User: The target is a methyl-accepting chemotaxis protein from Comamonadaceae.

Target sequence: MSQDKQDPTTAQAVEALERTIDQAKAVAAEIRQAADNLAVVNTVLEEALPEHVQVGEVAQALDQSGQVEAQINRSAEVLDALETAQSELEKKAAQY

Starting minibinder: SPFAPEIAQLARILEILAPALDGRLREEVVRQFREIIRRRAEADEVYDRLQRESRALRRRLGL

Here is the predicted structure of the unmutated complex.
Amino acid sequence: MSQDKQDPTTAQAVEALERTIDQAKAVAAEIRQAADNLAVVNTVLEEALPEHVQVGEVAQALDQSGQVEAQINRSAEVLDALETAQSELEKKAAQY
Amino acid sequence: SPFAPEIAQLARILEILAPALDGRLREEVVRQFREIIRRRAEADEVYDRLQRESRALRRRLGL
């Protein structure tokens, strides 16, 4: 009887994971867009701020902002990798 | 979480840069940084949820 159908609790877990995978894809795309926006902002900041202002902690903050841009792109890659791995788990679950 | 340290770093960067800016450039930079921070927080939540839900499903499947 219940062996002819997927366990309802397992089906719920598959559906929840599927929804979260779809959300992760959208979030990764939004994060990449945010990294592109930060790159533009960083360029504007370096061009707009006078050279004498770009010293001390302001210079450090500008450098850190560039490092964050790279970190954001790597974080999007981490999210993509996790999403891909969990899609394989979803496929396996569908065969049970 | 891989996203949480970057959120704090972005907020600190904004606190340093915003006073050095004026006018519309300041407003635009603040807006862009706040949007980035919001997106990072969303990513942190989704990453954690993926981890939890995949672990739960693996347990149900005996993996």

Advisor: The structures and binding effects described here, however plausible, are computed rather than measured.

User: The first design changes binder arginine 24 to glutamate, arginine 40 to leucine and arginine 55 to glutamate. Only Arg40 has steady contacts, with target Ile72 and Ser75. Is this beneficial, detrimental or neutral?

Advisor: Beneficial, as predicted, so this becomes the template for further edits. Leu40 gives up a hydrogen bond to target Ser75 but lies against Ile31 and Ile72. Those greasy neighbours probably suit leucine, though the glutamates may also contribute.

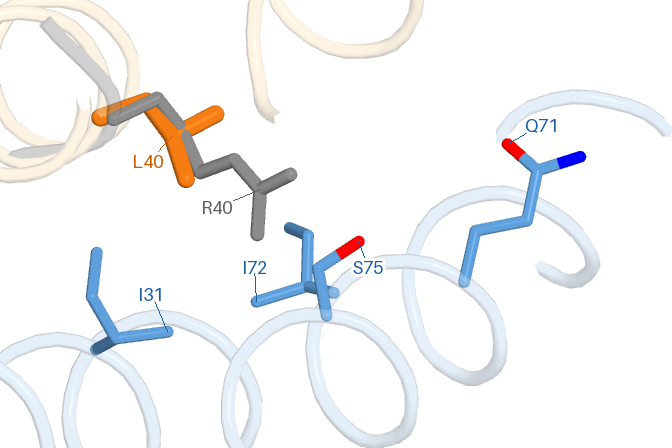
Arginine 40 to leucine near target Ile31 and Ile72, with the old side chain gray, the new orange and the target blue. The close-ups each come from a single predicted structure, whose polar contacts are dashed; the discussion ignores those that don't recur across predictions.

User: How would phenylalanine 3 to asparagine, isoleucine 13 to serine and leucine 17 to valine change binding? On the target, Phe3 touches Ile31 and Ser75, while Ile13 and Leu17 surround Ala61.

Advisor: The predictions suggest little change, so the template stays. Asn3 hydrogen-bonds to target Ser75 and Ser13 to the Ala61 backbone, while Val17 meets target Leu45. The new bonds may offset lost packing.

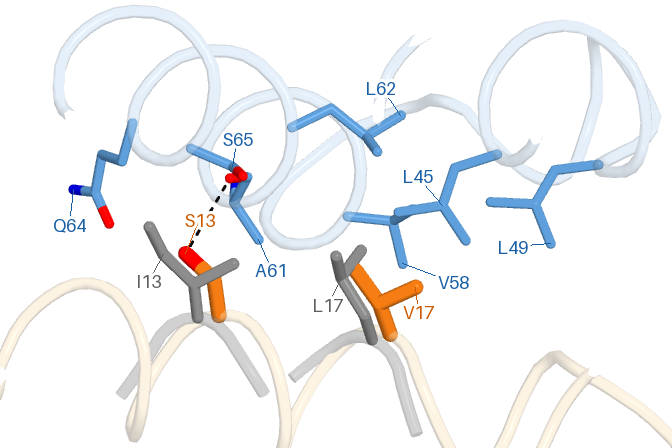
Isoleucine 13 to serine and leucine 17 to valine near target Leu45 and Ala61.

User: Are alanine 41 to glutamate and glutamine 51 to arginine tolerated? Ala41 has no steady partner, and Gln51 touches target Leu82.

Advisor: Yes, with predicted affinity about unchanged, and the template stands. Glu41 stays clear and Arg51 only grazes target Leu82, suggesting both are peripheral.

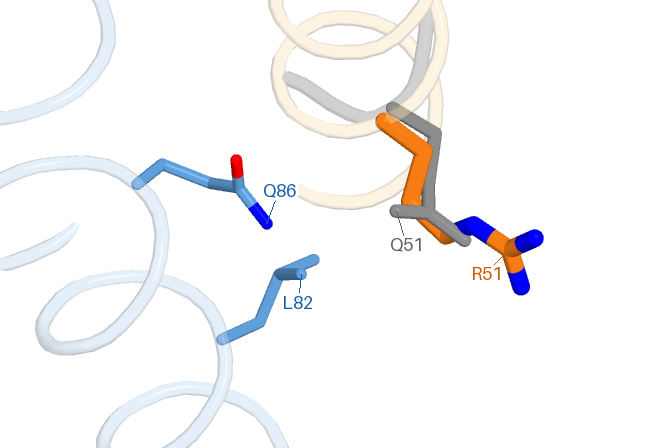
Glutamine 51 to arginine near target Leu82 and Gln86.

User: Choose a label for leucine 17 to glutamine, isoleucine 36 to leucine and arginine 39 to glutamine. Leu17 touches target Ala61 and Leu62, Ile36 touches target Ala34 and Leu38, and Arg39 pairs with target Glu30.

Advisor: Detrimental, by prediction. Leu36 adds target Ile72, but Gln17 loses Leu62 and Gln39 loses the salt bridge. Either loss could be responsible.

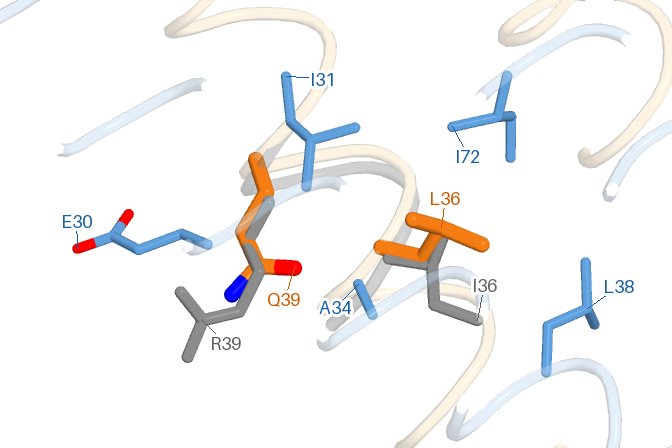
Isoleucine 36 to leucine and arginine 39 to glutamine near target Glu30, Leu38 and Ile72.

User: What would phenylalanine 3 to leucine, leucine 10 to phenylalanine and arginine 60 to tyrosine do? Their target partners are Ile31 and Ser75 for Phe3, Leu38 and Val68 for Leu10, and Thr9 for Arg60.

Advisor: They would weaken predicted binding. Leu3 loses target Ile31, Phe10 gains no partners, and Tyr60 shifts to target Ala13. Binder Glu6 also loses its hydrogen bond, so the first helix may sit less well.

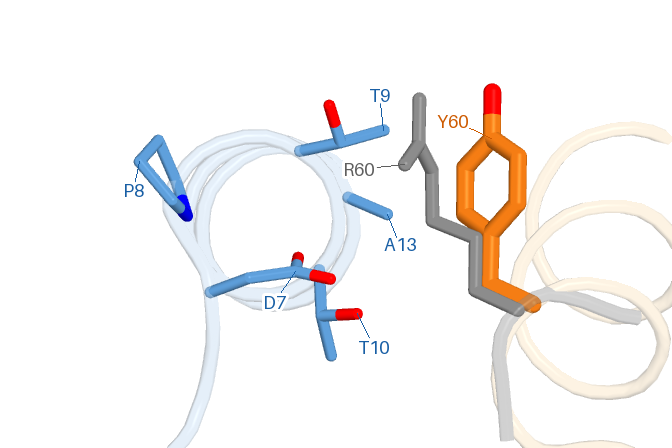
Arginine 60 to tyrosine near target Thr9 and Ala13.

User: Does affinity survive alanine 20 to valine, aspartate 44 to serine and tyrosine 47 to tryptophan? Ala20 scarcely reaches the target, Asp44 has no steady contact, and Tyr47 covers target Val78, Leu79 and Leu82.

Advisor: Yes, and predicted affinity even improves, making this the template. Val20 settles against target Val53 and Val58, Trp47 covers the same patch as tyrosine, and Ser44 remains free. Fuller hydrophobic coverage is plausible, though no single edit can be credited.

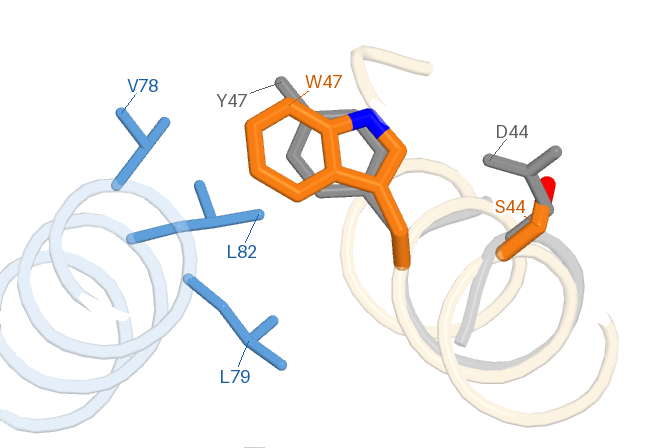
Tyrosine 47 to tryptophan and aspartate 44 to serine, with target Val78, Leu79 and Leu82.

User: Which label fits proline 2 to phenylalanine, valine 20 to alanine and glutamine 51 to arginine? Pro2 touches target Ser75, Val20 those two valines, and Gln51 target Leu82.

Advisor: Neutral in the predictions, leaving the template unchanged. Ala20 loosens and Arg51 disengages, but Phe2 adds target Leu79, perhaps compensating.

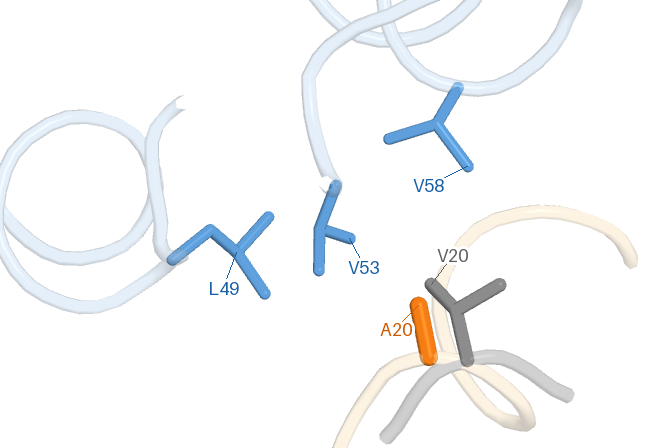
Valine 20 to alanine near target Val53 and Val58.

User: How would glutamine 9 to glutamate and serine 54 to threonine affect binding? Gln9 touches target Val68, and Ser54 hydrogen-bonds to target Gln86.

Advisor: They aren't expected to change it, and the template stays. Both contacts persist, probably because the replacements resemble the originals.

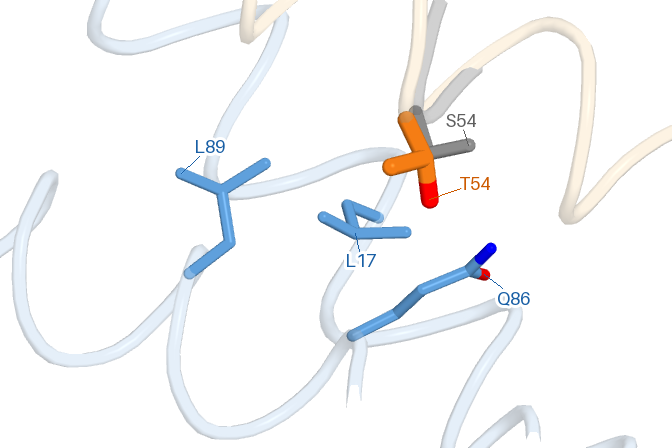
Serine 54 to threonine near target Gln86.

User: Are phenylalanine 3 to threonine, isoleucine 13 to leucine and leucine 21 to tryptophan tolerated? Phe3 touches target Ile31, Ser75 and Leu79; Ile13, target Ala61, Gln64 and Ser65; Leu21, target Leu45 and Leu49.

Advisor: No, predicted affinity falls sharply. Thr3 loses most of its packing, while Leu13 and Trp21 keep their partners. An earlier design tolerates losing Phe3, so altered shape at 13 or bulk at 21 may matter too.

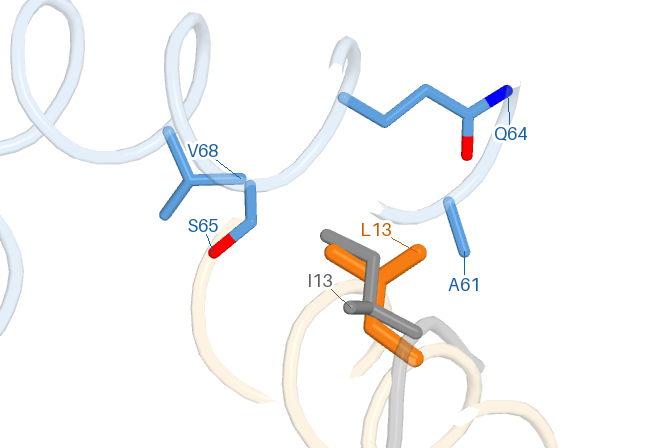
Isoleucine 13 to leucine near target Ala61, Gln64 and Ser65.

User: Label leucine 10 to aspartate, tryptophan 47 to isoleucine and arginine 58 to tyrosine. Leu10 touches target Leu38 and Val68, Trp47 the patch around target Leu79, and Arg58 target Leu89.

Advisor: Detrimental, as modelled. Asp10 loses target Leu38 and Ile47 loses target Val78, while Tyr58 keeps its partner. Putting charge among hydrophobic residues and shrinking position 47 could both hurt.

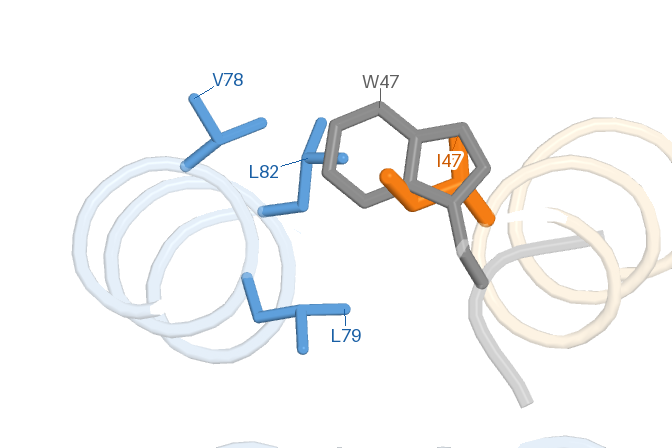
Tryptophan 47 to isoleucine near target Val78, Leu79 and Leu82.

User: How would glutamate 6 to tyrosine and isoleucine 13 to proline change things? Glu6 touches target Gln71 and Ile72 and hydrogen-bonds to Ser75; Ile13 touches target Ala61, Gln64 and Ser65.

Advisor: They would weaken the modelled interaction. Tyr6 keeps the hydrogen bond, but Pro13 loses target Ser65, and binder Val20 leaves both target valines. A mid-helix proline probably distorts the first helix.

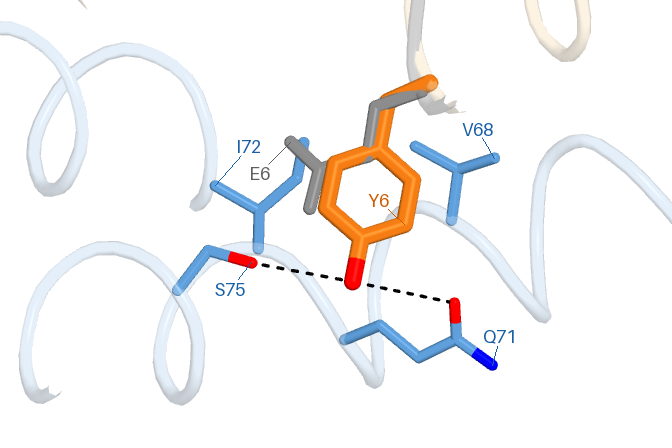
Glutamate 6 to tyrosine near target Val68, Gln71 and Ser75.

User: Can the binder tolerate glutamine 32 to leucine, arginine 39 to histidine and glutamate 42 to tyrosine? Gln32 touches target Val41, Arg39 only brushes target Glu30 in this template, and Glu42 touches target Val27 near Glu30.

Advisor: No, computed affinity drops. Leu32 and Tyr42 keep their packing, His39 meets target Glu30, and a like-charge pairing disappears. These contacts don't explain the loss.

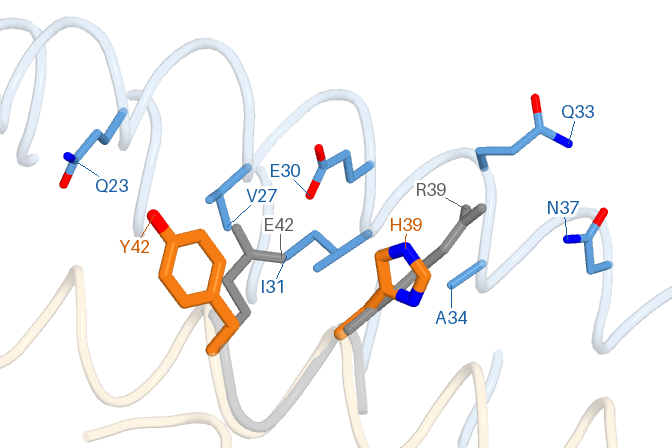
Arginine 39 to histidine and glutamate 42 to tyrosine near target Val27 and Glu30.

User: Choose a label for glutamate 6 to serine and glutamine 9 to proline. Glu6 contacts target Gln71, Ile72 and Ser75, and Gln9 target Val68.

Advisor: Beneficial, by prediction, and this becomes the template. Both new residues merely skim the target, but binder Pro2 gains a backbone hydrogen bond to target Ser75, and Phe3 adds target Ala76. The binder's N-terminus may settle more snugly.

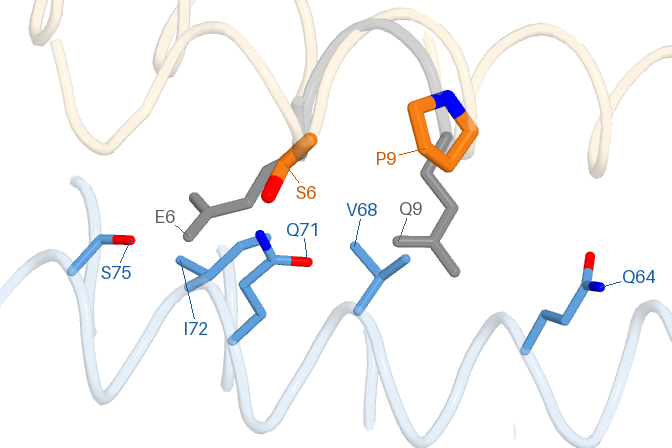
Glutamate 6 to serine and glutamine 9 to proline near target Val68 and Ser75.

User: What would proline 2 to tyrosine and valine 20 to alanine do? Pro2 holds target Ser75, and Val20 touches target Val53 and Val58.

Advisor: They would weaken predicted binding. Tyr2 lacks the backbone hydrogen bond, Ala20 hardly reaches the target, and Phe3 loses target Ala76 and Leu79. Both ends of the first helix seem to loosen.

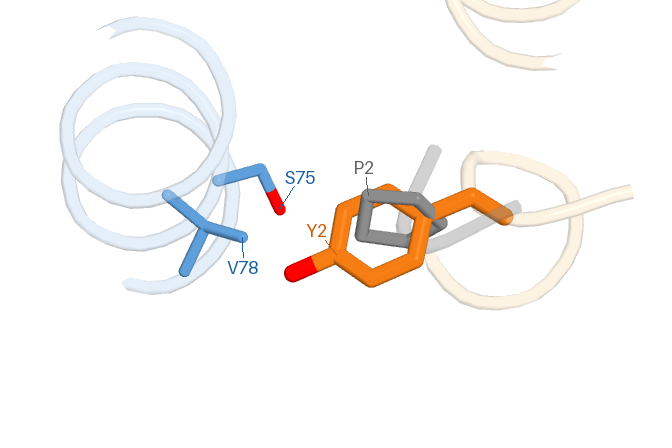
Proline 2 to tyrosine near target Ser75 and Val78.

User: Are proline 9 to leucine, leucine 50 to phenylalanine and arginine 60 to tyrosine tolerated? Pro9 grazes target Val68, Leu50 sits among target Thr20, Ile21, Leu82 and Gln86, and Arg60 touches target Thr9 and Thr10.

Advisor: No, affinity is predicted to fall. Leu9 gains packing, Phe50 trades target Thr20 for Leu17 and Ala85, and Tyr60 keeps only target Thr9. Binder Pro2 releases target Ser75, which may outweigh the gains.

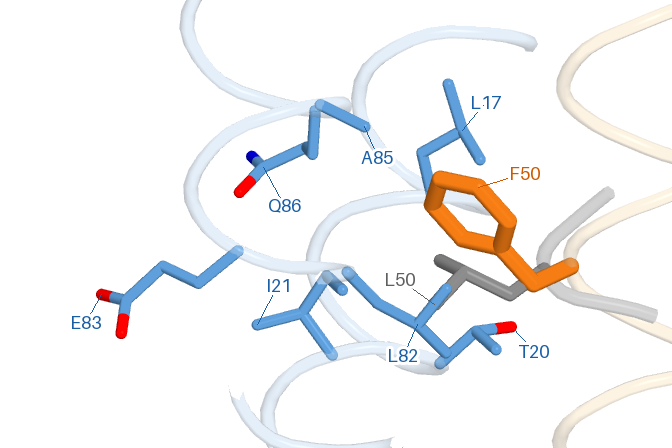
Leucine 50 to phenylalanine near target Ile21, Leu82 and Gln86.

User: Which label fits valine 29 to aspartate, arginine 39 to histidine and leucine 50 to aspartate? Val29 touches target Val41 and Leu45, Arg39 pairs with target Glu30, and Leu50 lies between target Ile21 and Leu82.

Advisor: Strongly detrimental, as computed. The binder cannot be placed reliably, so its new contacts are unknown. Burying two carboxylates against hydrophobic surfaces is a likely cause.

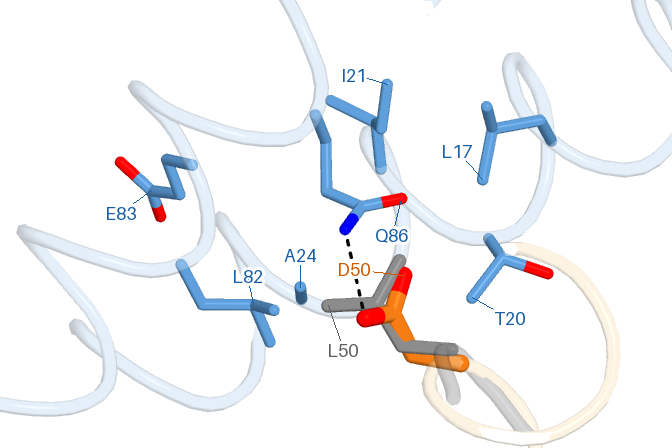
Leucine 50 to aspartate, with target Ile21 and Leu82.

User: How would isoleucine 16 to histidine, glutamate 53 to asparagine and arginine 58 to serine alter binding? Ile16 touches target Glu57, Val58 and Ala61; Glu53 and Arg58 hydrogen-bond to target Thr20 and Gln86, respectively.

Advisor: Predicted binding hardly moves, so the template stays. His16 and Ser58 largely let go. Asn53 keeps its bond and adds one to the target's Ala16 backbone, possibly compensating.

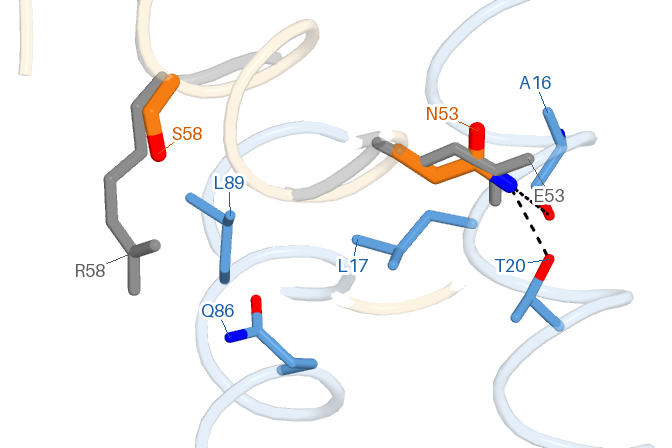
Glutamate 53 to asparagine and arginine 58 to serine near target Ala16, Thr20 and Gln86.

User: Is affinity retained with glutamate 53 to aspartate, leucine 61 to arginine and leucine 63 to methionine? Glu53 contacts target Ala16 and Thr20, Leu61 touches target Ala93 and Tyr96, and Leu63 makes only glancing contact.

Advisor: Yes, with computed affinity about level, and the template stands. Asp53 keeps the hydrogen bond, Arg61 adds target Thr10, and Met63 rests on target Leu89 and Lys92. Arginine's long stem may stand in for leucine.

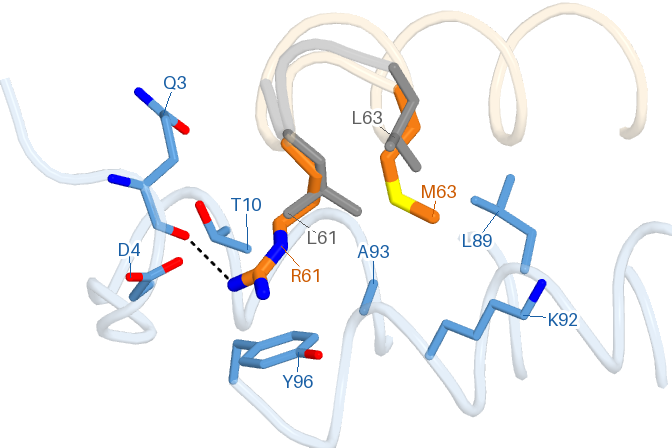
Leucine 61 to arginine and leucine 63 to methionine near target Leu89, Ala93 and Tyr96.

User: Which design is best overall?

Advisor: The current template, predicted to bind far better than the start. It carries Ser6, Pro9, Val20, Glu24, Leu40, Ser44, Trp47 and Glu55.

Final sequence: SPFAPSIAPLARILEILAPVLDGELREEVVRQFREIIRRLAEASEVWDRLQRESEALRRRLGL

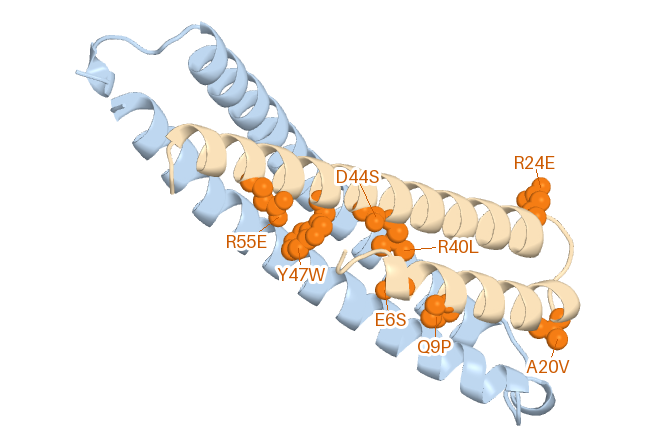
The final complex, with the target pale blue, the binder pale orange and side chains that differ from the start as orange spheres.

User: What does this target want from a binder?

Advisor: The predictions favor a long hydrophobic face: binder Leu10, Val20, Leu21 and Val29 against the target's leucines and valines, Leu40 between target Ile31 and Ile72, a large aromatic at 47 over target Val78, Leu79 and Leu82, and Leu50 beside target Ile21. Polar links supplement it, from the Pro2 backbone to target Ser75, Arg39 to target Glu30, and hydrogen-bonding side chains at 53 and 54 to target Thr20 and Gln86. Binder positions 41, 51, 61 and 63 appear more forgiving.

They disfavor aspartate at binder positions 10, 29 and 50, proline at 13, replacing Arg39, and aromatic bulk at 10, 21, 50 or 60. Because the edits come in groups, each of these preferences remains an inference.